The target was a SnoaL-like domain protein.

Target sequence: MPHPLDQFFAAWGRDDADAQGAAQRAALSAVLSPSCTYVDPNTPAPLAGAEAVIDYVSMFSTQMPGAAARVVTIDEHHGFARATVEFINNGAVMMRGQYFAELEGGTVSRLVGFTGMGDNL

Starting binder sequence: SEEARRELARIVFEFLFAVALITAYFGYEVKNNPGRFEEIAERVGEALGRQRREFLRRLAEFREKVRRENQ

Computed backbone of the complex, before any changes:
């Protein structure tokens, strides 16, 4: 079974055949706890609940066709994970991020992301 | 040059990426919390302002880099 974070970020790349995003939303729903929370530098306040996170990613995909993400590395201990993520546009790596996650069983219950790998710090 | 073109593409992508995500946040929050529109709009405006300033800063840096390379 792929790691929940692998599945989460893989789902950021909406397939052209999935124009309405139904498969994307199902993939995200499968790896997020219903009450999960999510923040990144582009969320002015935390997103509360899986539905909020799913809508966030779905709306991003609508605005940025051809954009995708993938996990490069994961370190995990005691139900906490740190992942390095690549953000991709039409096959080219454009940006990286670091994400910290809290896991509950096979789902993500908290996600904290940082993008821009320090290039702009 | 090809290197310069790739650098510009990354600067533009990072800006569009940030704007898309801030906009996605705005859309979700307004839909589900319409009574908090002014608060949400203020947060979004501040976030977009930060991204605009960072984008312009990176463009200025890029223009100066290209100018020096052409001397």

All structures were modelled, and all binding effects were predicted from those models rather than measured.

The first candidate carried F13Q and Y25R. On the binder's first helix, Phe13 had rested against target Met64, Asn89 and Met94, and Tyr25 against target Tyr56 and the loop spanning Thr43 to Leu47. It ranked far worse than the starting design, which stayed as the incumbent. No reliable bound structure emerged, so lost aromatic packing was only a plausible cause.

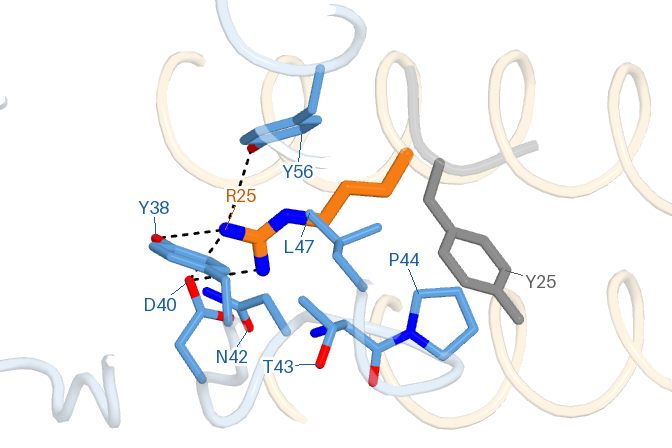
Y25R, with the old side chain in gray, the new one in orange, and target residues including Thr43, Pro44, Leu47 and Tyr56 in blue. Dashes in these pictures mark polar contacts in a single prediction; the description keeps to bonds found in a majority of the models.

A20H and A24Y enlarged two binder alanines. Ala20 had sat against target Phe60, Gln63 and Met64, with a backbone hydrogen bond to Gln63, and Ala24 against target Tyr56 and Met59. This candidate was expected to be a much weaker binder. It could not be placed with confidence, perhaps because one or both rings overfilled spaces that suited a methyl group.

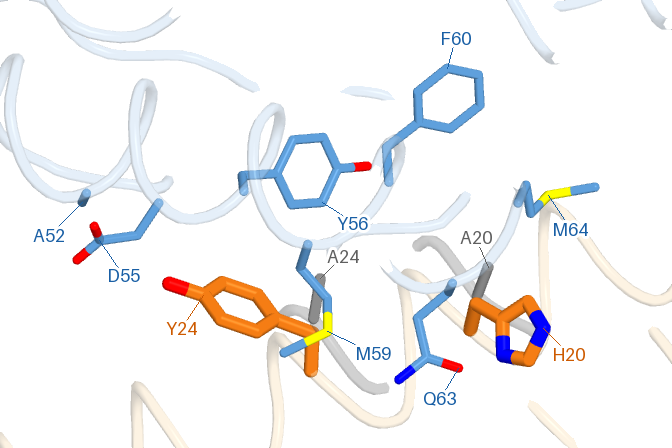
A20H and A24Y beside target Tyr56, Met59, Phe60, Gln63 and Met64.

Next came E14P and E54R. Binder Glu14 had touched target Met95, while Glu54, on the second helix, had no consistent partner. The pair was predicted to destabilize the complex greatly. Pro14 still met Met95, and Arg54 grazed target Asn120 and Leu121. These contacts did not explain the loss, though proline, lacking a backbone NH, may have strained the first helix.

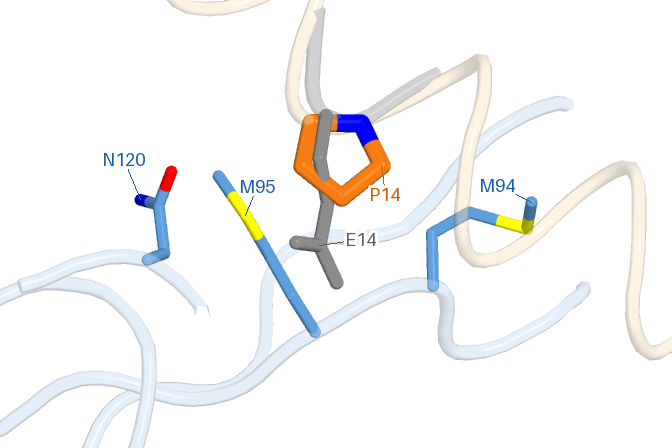
E14P near target Met94, Met95 and Asn120.

R10Q, E14A and L21Q were tried together. Binder Arg10 and Glu14 had leaned on target Met94 and Met95 respectively, and Leu21 on target Trp12, Asn42, Tyr56 and Phe60. The candidate ranked worse. Gln10 kept Met94, Ala14 hardly reached Met95, and Gln21 gave up Trp12 while hydrogen-bonding to target Asp40 and Asn42. Thinner packing may have mattered, but no mutation could be singled out.

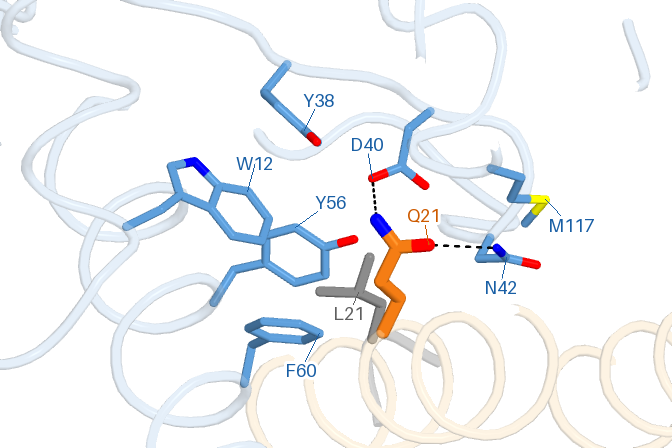
L21Q among target Trp12, Asp40, Asn42, Tyr56 and Phe60.

Another candidate paired A9G with L21Q. Binder Ala9 had only brushed target Met94, whereas Leu21 lay among the target's aromatic rings. The result was far inferior by the score. Gly9 still skimmed Met94, Gln21 hydrogen-bonded to target Asp40, Asn42 and Tyr56 but left Trp12, and binder Thr23 lost target Gln63. Glycine's flexibility may have loosened the helix.

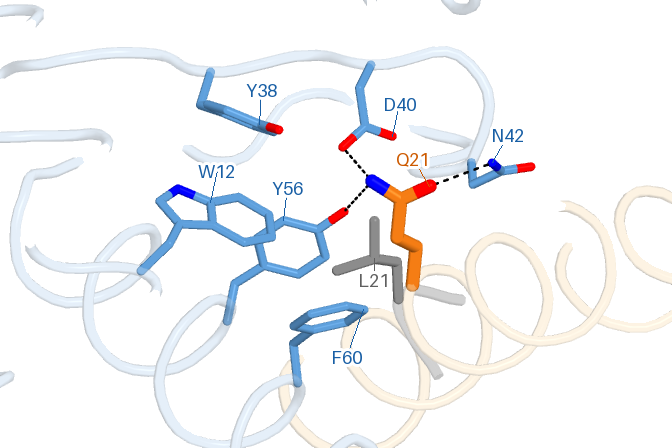
L21Q with target Trp12, Tyr38, Asp40, Asn42 and Tyr56.

Y25E and E54Q replaced binder Tyr25, which had covered target Thr43, Pro44, Ala45, Leu47 and Tyr56, and binder Glu54, which had no steady contact. A much weaker binder was expected, and the bound arrangement was uncertain. A short, charged glutamate was probably a poor substitute for a ring on this largely nonpolar patch.

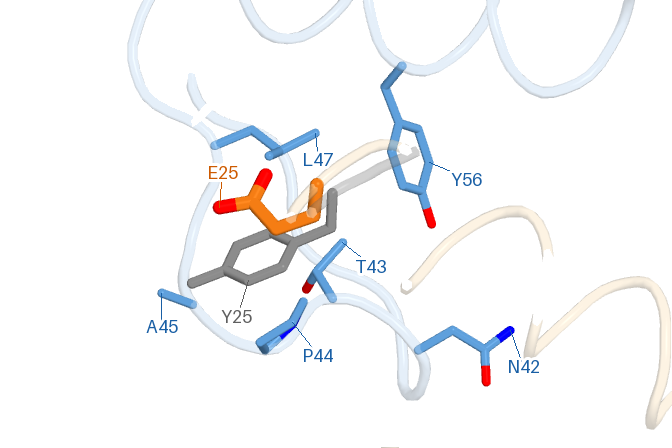
Y25E facing target Thr43, Pro44, Ala45, Leu47 and Tyr56.

R43A, A47K and L48F all fell on the binder's second helix. Arg43 had lain against target Pro44 and Ala45, Ala47 had just reached Pro44, and Leu48 had no lasting target contact. This candidate ranked better and became the incumbent. Ala43 retained Pro44, while Lys47 packed against it and hydrogen-bonded to the backbone of target Pro41. Phe48 stayed off the interface. Lysine's reach to a loop carbonyl offered a plausible explanation, although the mutations were not separated.

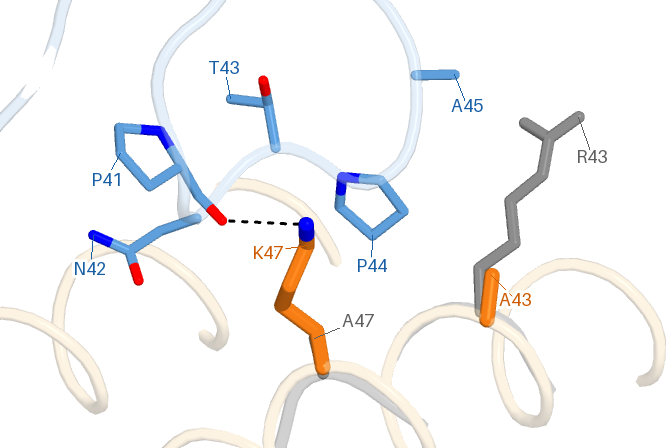
A47K and R43A along the target stretch from Pro41 to Ala45.

Y28V and R58N were made on that background. Binder Tyr28 had contacted target Ala52 and Asp55, and Arg58 had no regular partner. The mutations were predicted to stabilize the complex, and both were carried into the new incumbent. Val28 kept the old contacts and added target Leu47 and Tyr56, while Asn58 remained unengaged. Nearby, binder Tyr25 gained a hydrogen bond to the backbone of target Ala45, binder Glu29 met target Leu47, and binder Lys31 formed a salt bridge with target Asp55. The compact valine may have let this end of the helix settle closer.

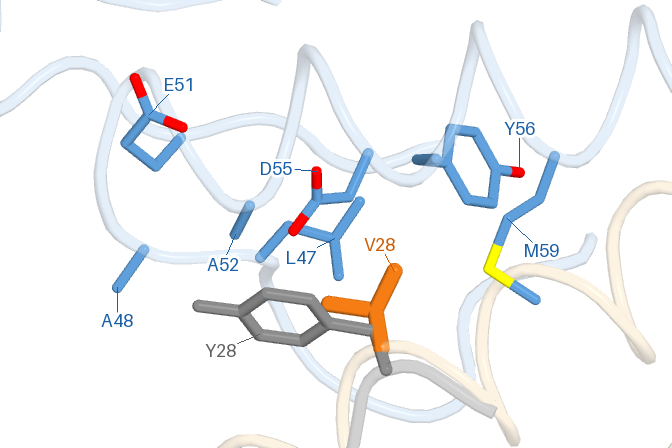
Y28V amid target Leu47, Ala52, Asp55 and Tyr56.

F17L, L21I and V28T followed. Binder Phe17 had nestled against target Trp12, Phe60, Phe87 and Met95, Leu21 had shared Trp12 and Phe60, and Val28 had filled the site by target Leu47 and Tyr56. The candidate ranked far below the incumbent. Leu17 picked up target Met64 but lost Trp12 and Phe87, Ile21 lost Trp12 and Phe60, and binder Ala20 lost its hydrogen bond. Thr28 hydrogen-bonded to the Tyr56 backbone, apparently too little to repay the lost aromatic packing.

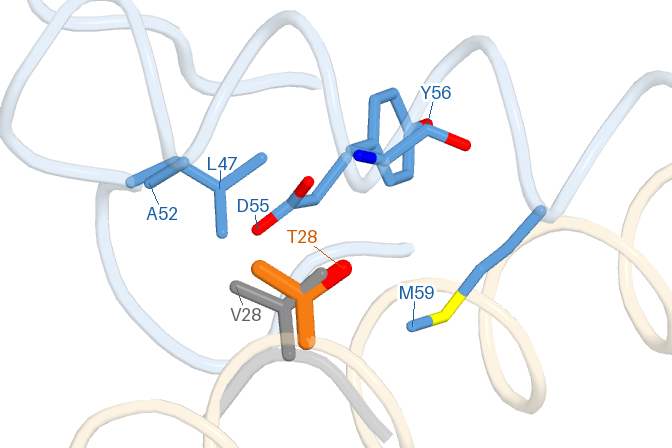
V28T next to target Leu47, Ala52, Asp55 and Tyr56.

L16M, A18Y and A24L altered binder Leu16, which had touched target Met64, Ala18, which had grazed target Asn42, and Ala24, which had faced target Tyr56 and Met59. Strong destabilization was predicted. Met16 scarcely reached Met64, Tyr18 met target Asn42 and Met95 and hydrogen-bonded to target Thr115, and Leu24 added target Phe60. However, binder Ala20 lost Phe60 and its hydrogen bond, and binder Leu21 lost Asn42, suggesting that the added bulk displaced the helix.

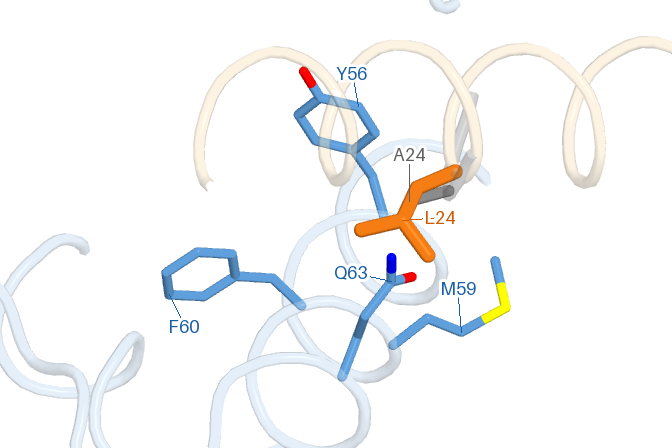
A24L against target Tyr56, Met59, Phe60 and Gln63.

One candidate combined L21Q, I22T and E29A. Binder Leu21 had reached target Trp12 and neighbouring rings, Ile22 target Asn42, and Glu29 target Leu47. It ranked about level with the incumbent, which was kept. Gln21 hydrogen-bonded to target Asp40 and Asn42, and Thr22 to the Asn42 backbone. Those bonds may have offset the loss of Trp12 at position 21, of Leu47 at position 29, and of binder Tyr25's hydrogen bond.

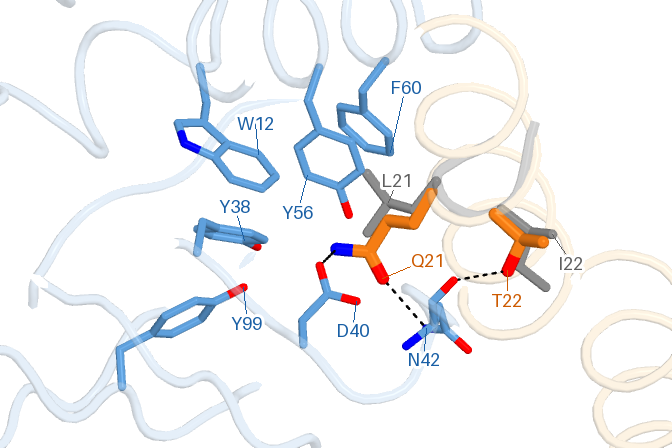
L21Q and I22T near target Trp12, Asp40, Asn42 and Tyr56.

V19A, I22G and E29Q changed binder Val19, in light contact with target Gln63, along with Ile22 and Glu29, which had rested on target Asn42 and Leu47. Predicted binding was essentially unchanged, and the incumbent stood. All the new residues merely brushed the target, and binder Leu16, Phe17 and Val28 lost target Met64, Trp12 and Leu47 respectively. The contacts did not explain this tolerance.

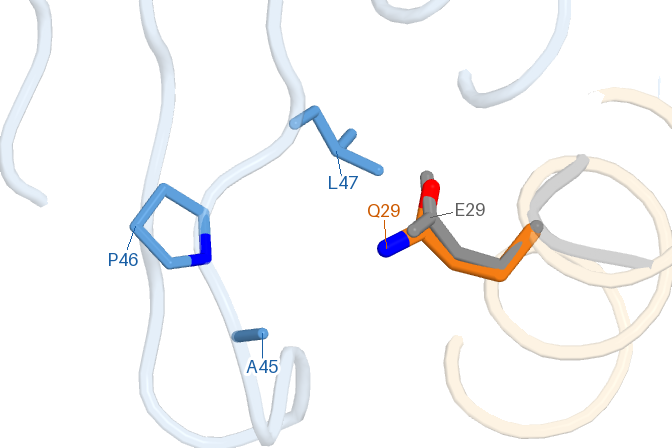
E29Q beside target Ala45, Pro46 and Leu47.

R10Q was joined by two reversions, V28Y and A43R. Binder Arg10 had touched target Met94, Val28 target Leu47, Ala52, Asp55 and Tyr56, and Ala43 target Pro44. This candidate was inferior by the score. Gln10 and Arg43 kept those partners, but Tyr28 lost Leu47 and Tyr56, binder Tyr25 lost its hydrogen bond, and binder Glu29 left Leu47. Poorer seating around the larger ring was a likely contributor.

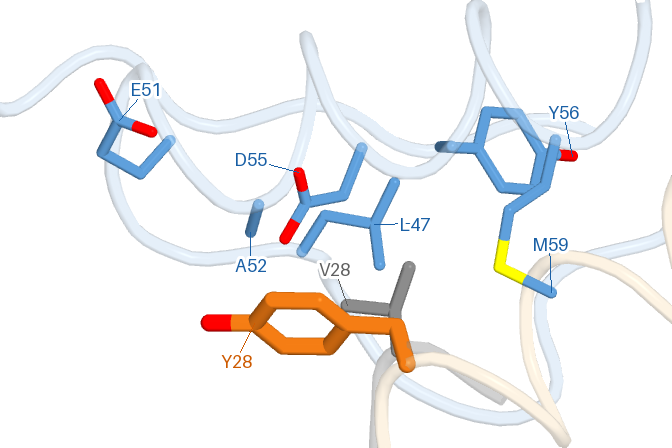
V28Y with target Leu47, Ala52, Asp55 and Tyr56.

E14P and V28Y replaced binder Glu14, on target Met95, and Val28, beside target Leu47 and Tyr56. The candidate was expected to be a weaker binder. Pro14 held Met95, but Tyr28 again reached only target Ala52 and Asp55, and the interactions gained earlier by binder Tyr25, Glu29 and Lys31 disappeared. This fitted a preference for valine, though proline could also have contributed.

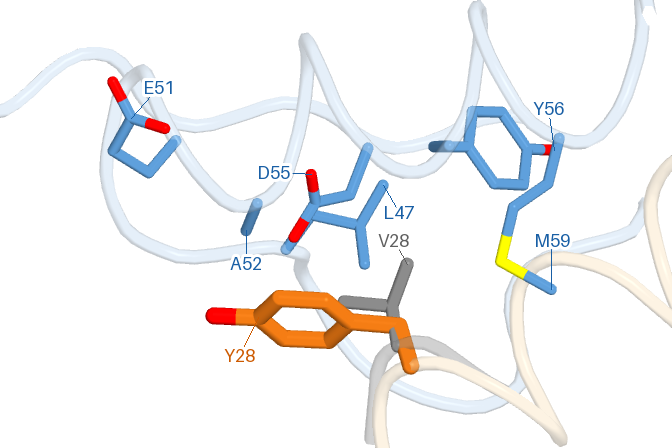
V28Y near target Leu47, Glu51, Ala52, Asp55 and Tyr56.

F13P and A24K were introduced together. Binder Phe13 had lain among target Met64, Asn89, Met94 and Met95, and Ala24 against target Tyr56 and Met59. The candidate ranked much worse and yielded no trustworthy bound model. Proline may have disturbed the helix while removing a ring, and lysine may have forced a long, charged chain into a tight nonpolar site.

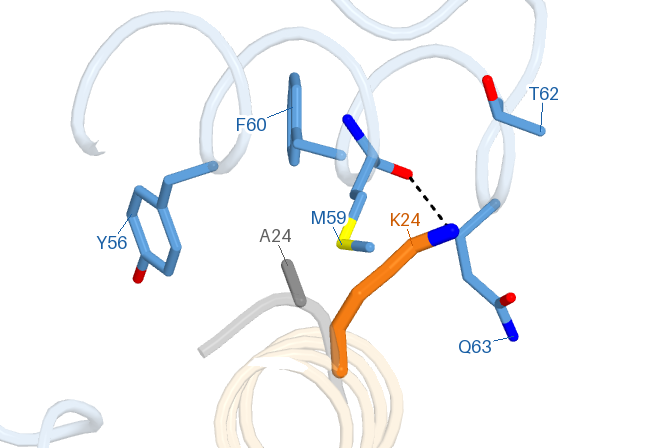
A24K facing target Tyr56, Met59, Phe60 and Gln63.

A9V and A24I put branched side chains at binder Ala9, which had skimmed target Met94, and Ala24, which had abutted target Tyr56 and Met59. They were predicted to destabilize the complex severely. Val9 remained marginal and Ile24 added target Phe60 and Gln63, but binder Leu16, Phe17 and Ala20 lost target Met64, Trp12 and Phe60 respectively. Bulk at position 24 again seemed to cost packing elsewhere.

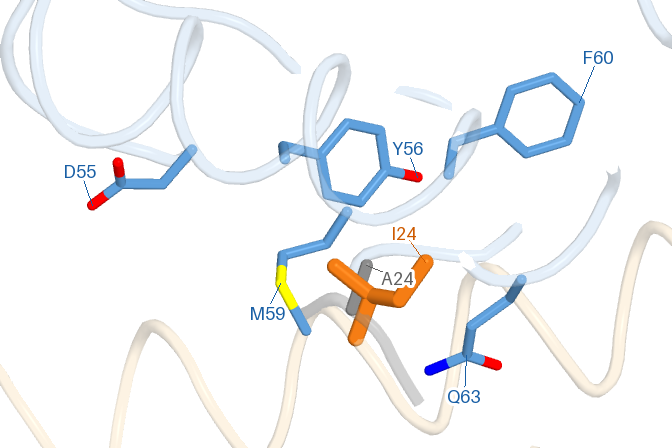
A24I among target Tyr56, Met59, Phe60 and Gln63.

L21Q was also paired with K47Q. Binder Leu21 had contacted target Trp12, Asn42, Tyr56 and Phe60, and Lys47 target Pro41 and Pro44. The candidate was about equal by the score and was not adopted. Gln21 hydrogen-bonded to target Asp40 and Asn42, while Gln47 preserved the Pro41 backbone bond, added one to Asn42 and left Pro44. The polar gains may have balanced the loss of Trp12 from binder positions 17 and 21.

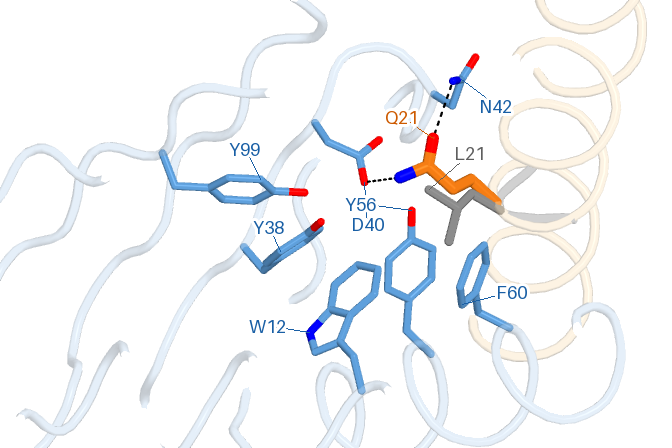
L21Q surrounded by target Trp12, Asp40, Asn42, Tyr56 and Phe60.

The best design overall carried Y28V, R43A, A47K, L48F and R58N. It ranked far better than the start, and its interface was predicted with confidence.

Final binder sequence: SEEARRELARIVFEFLFAVALITAYFGVEVKNNPGRFEEIAEAVGEKFGRQRREFLRNLAEFREKVRRENQ

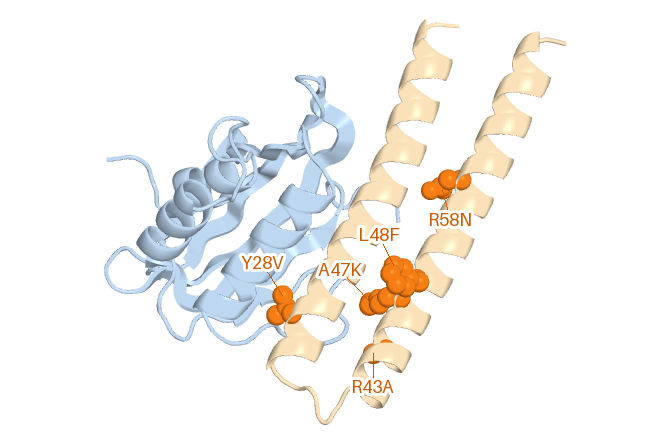
The final complex, with the target in pale blue, the binder in pale orange, and side chains that differ from the start as orange spheres.

The predictions favored a binder whose first helix carried most of the interface, with aromatic rings at Phe13 for the target's methionines, at Phe17 for target Trp12, Phe60 and Phe87, and at Tyr25 for the loop around target Pro44. Between these, they favored small residues at binder Ala20 and Ala24, followed by compact Val28 in place of tyrosine. Binder Leu21 suited the aromatic cluster, although a glutamine bonding to target Asp40 and Asn42 was tolerated in some combinations. On the second helix, position 47 appeared to suit a lysine or glutamine able to reach the backbone of target Pro41, while first-helix positions 19, 22 and 29 accepted change. Because mutations always came in groups, these preferences remained inferences. The changes to avoid were removing the rings at binder positions 13, 17 and 25, enlarging positions 20 and 24, and putting proline into the first helix.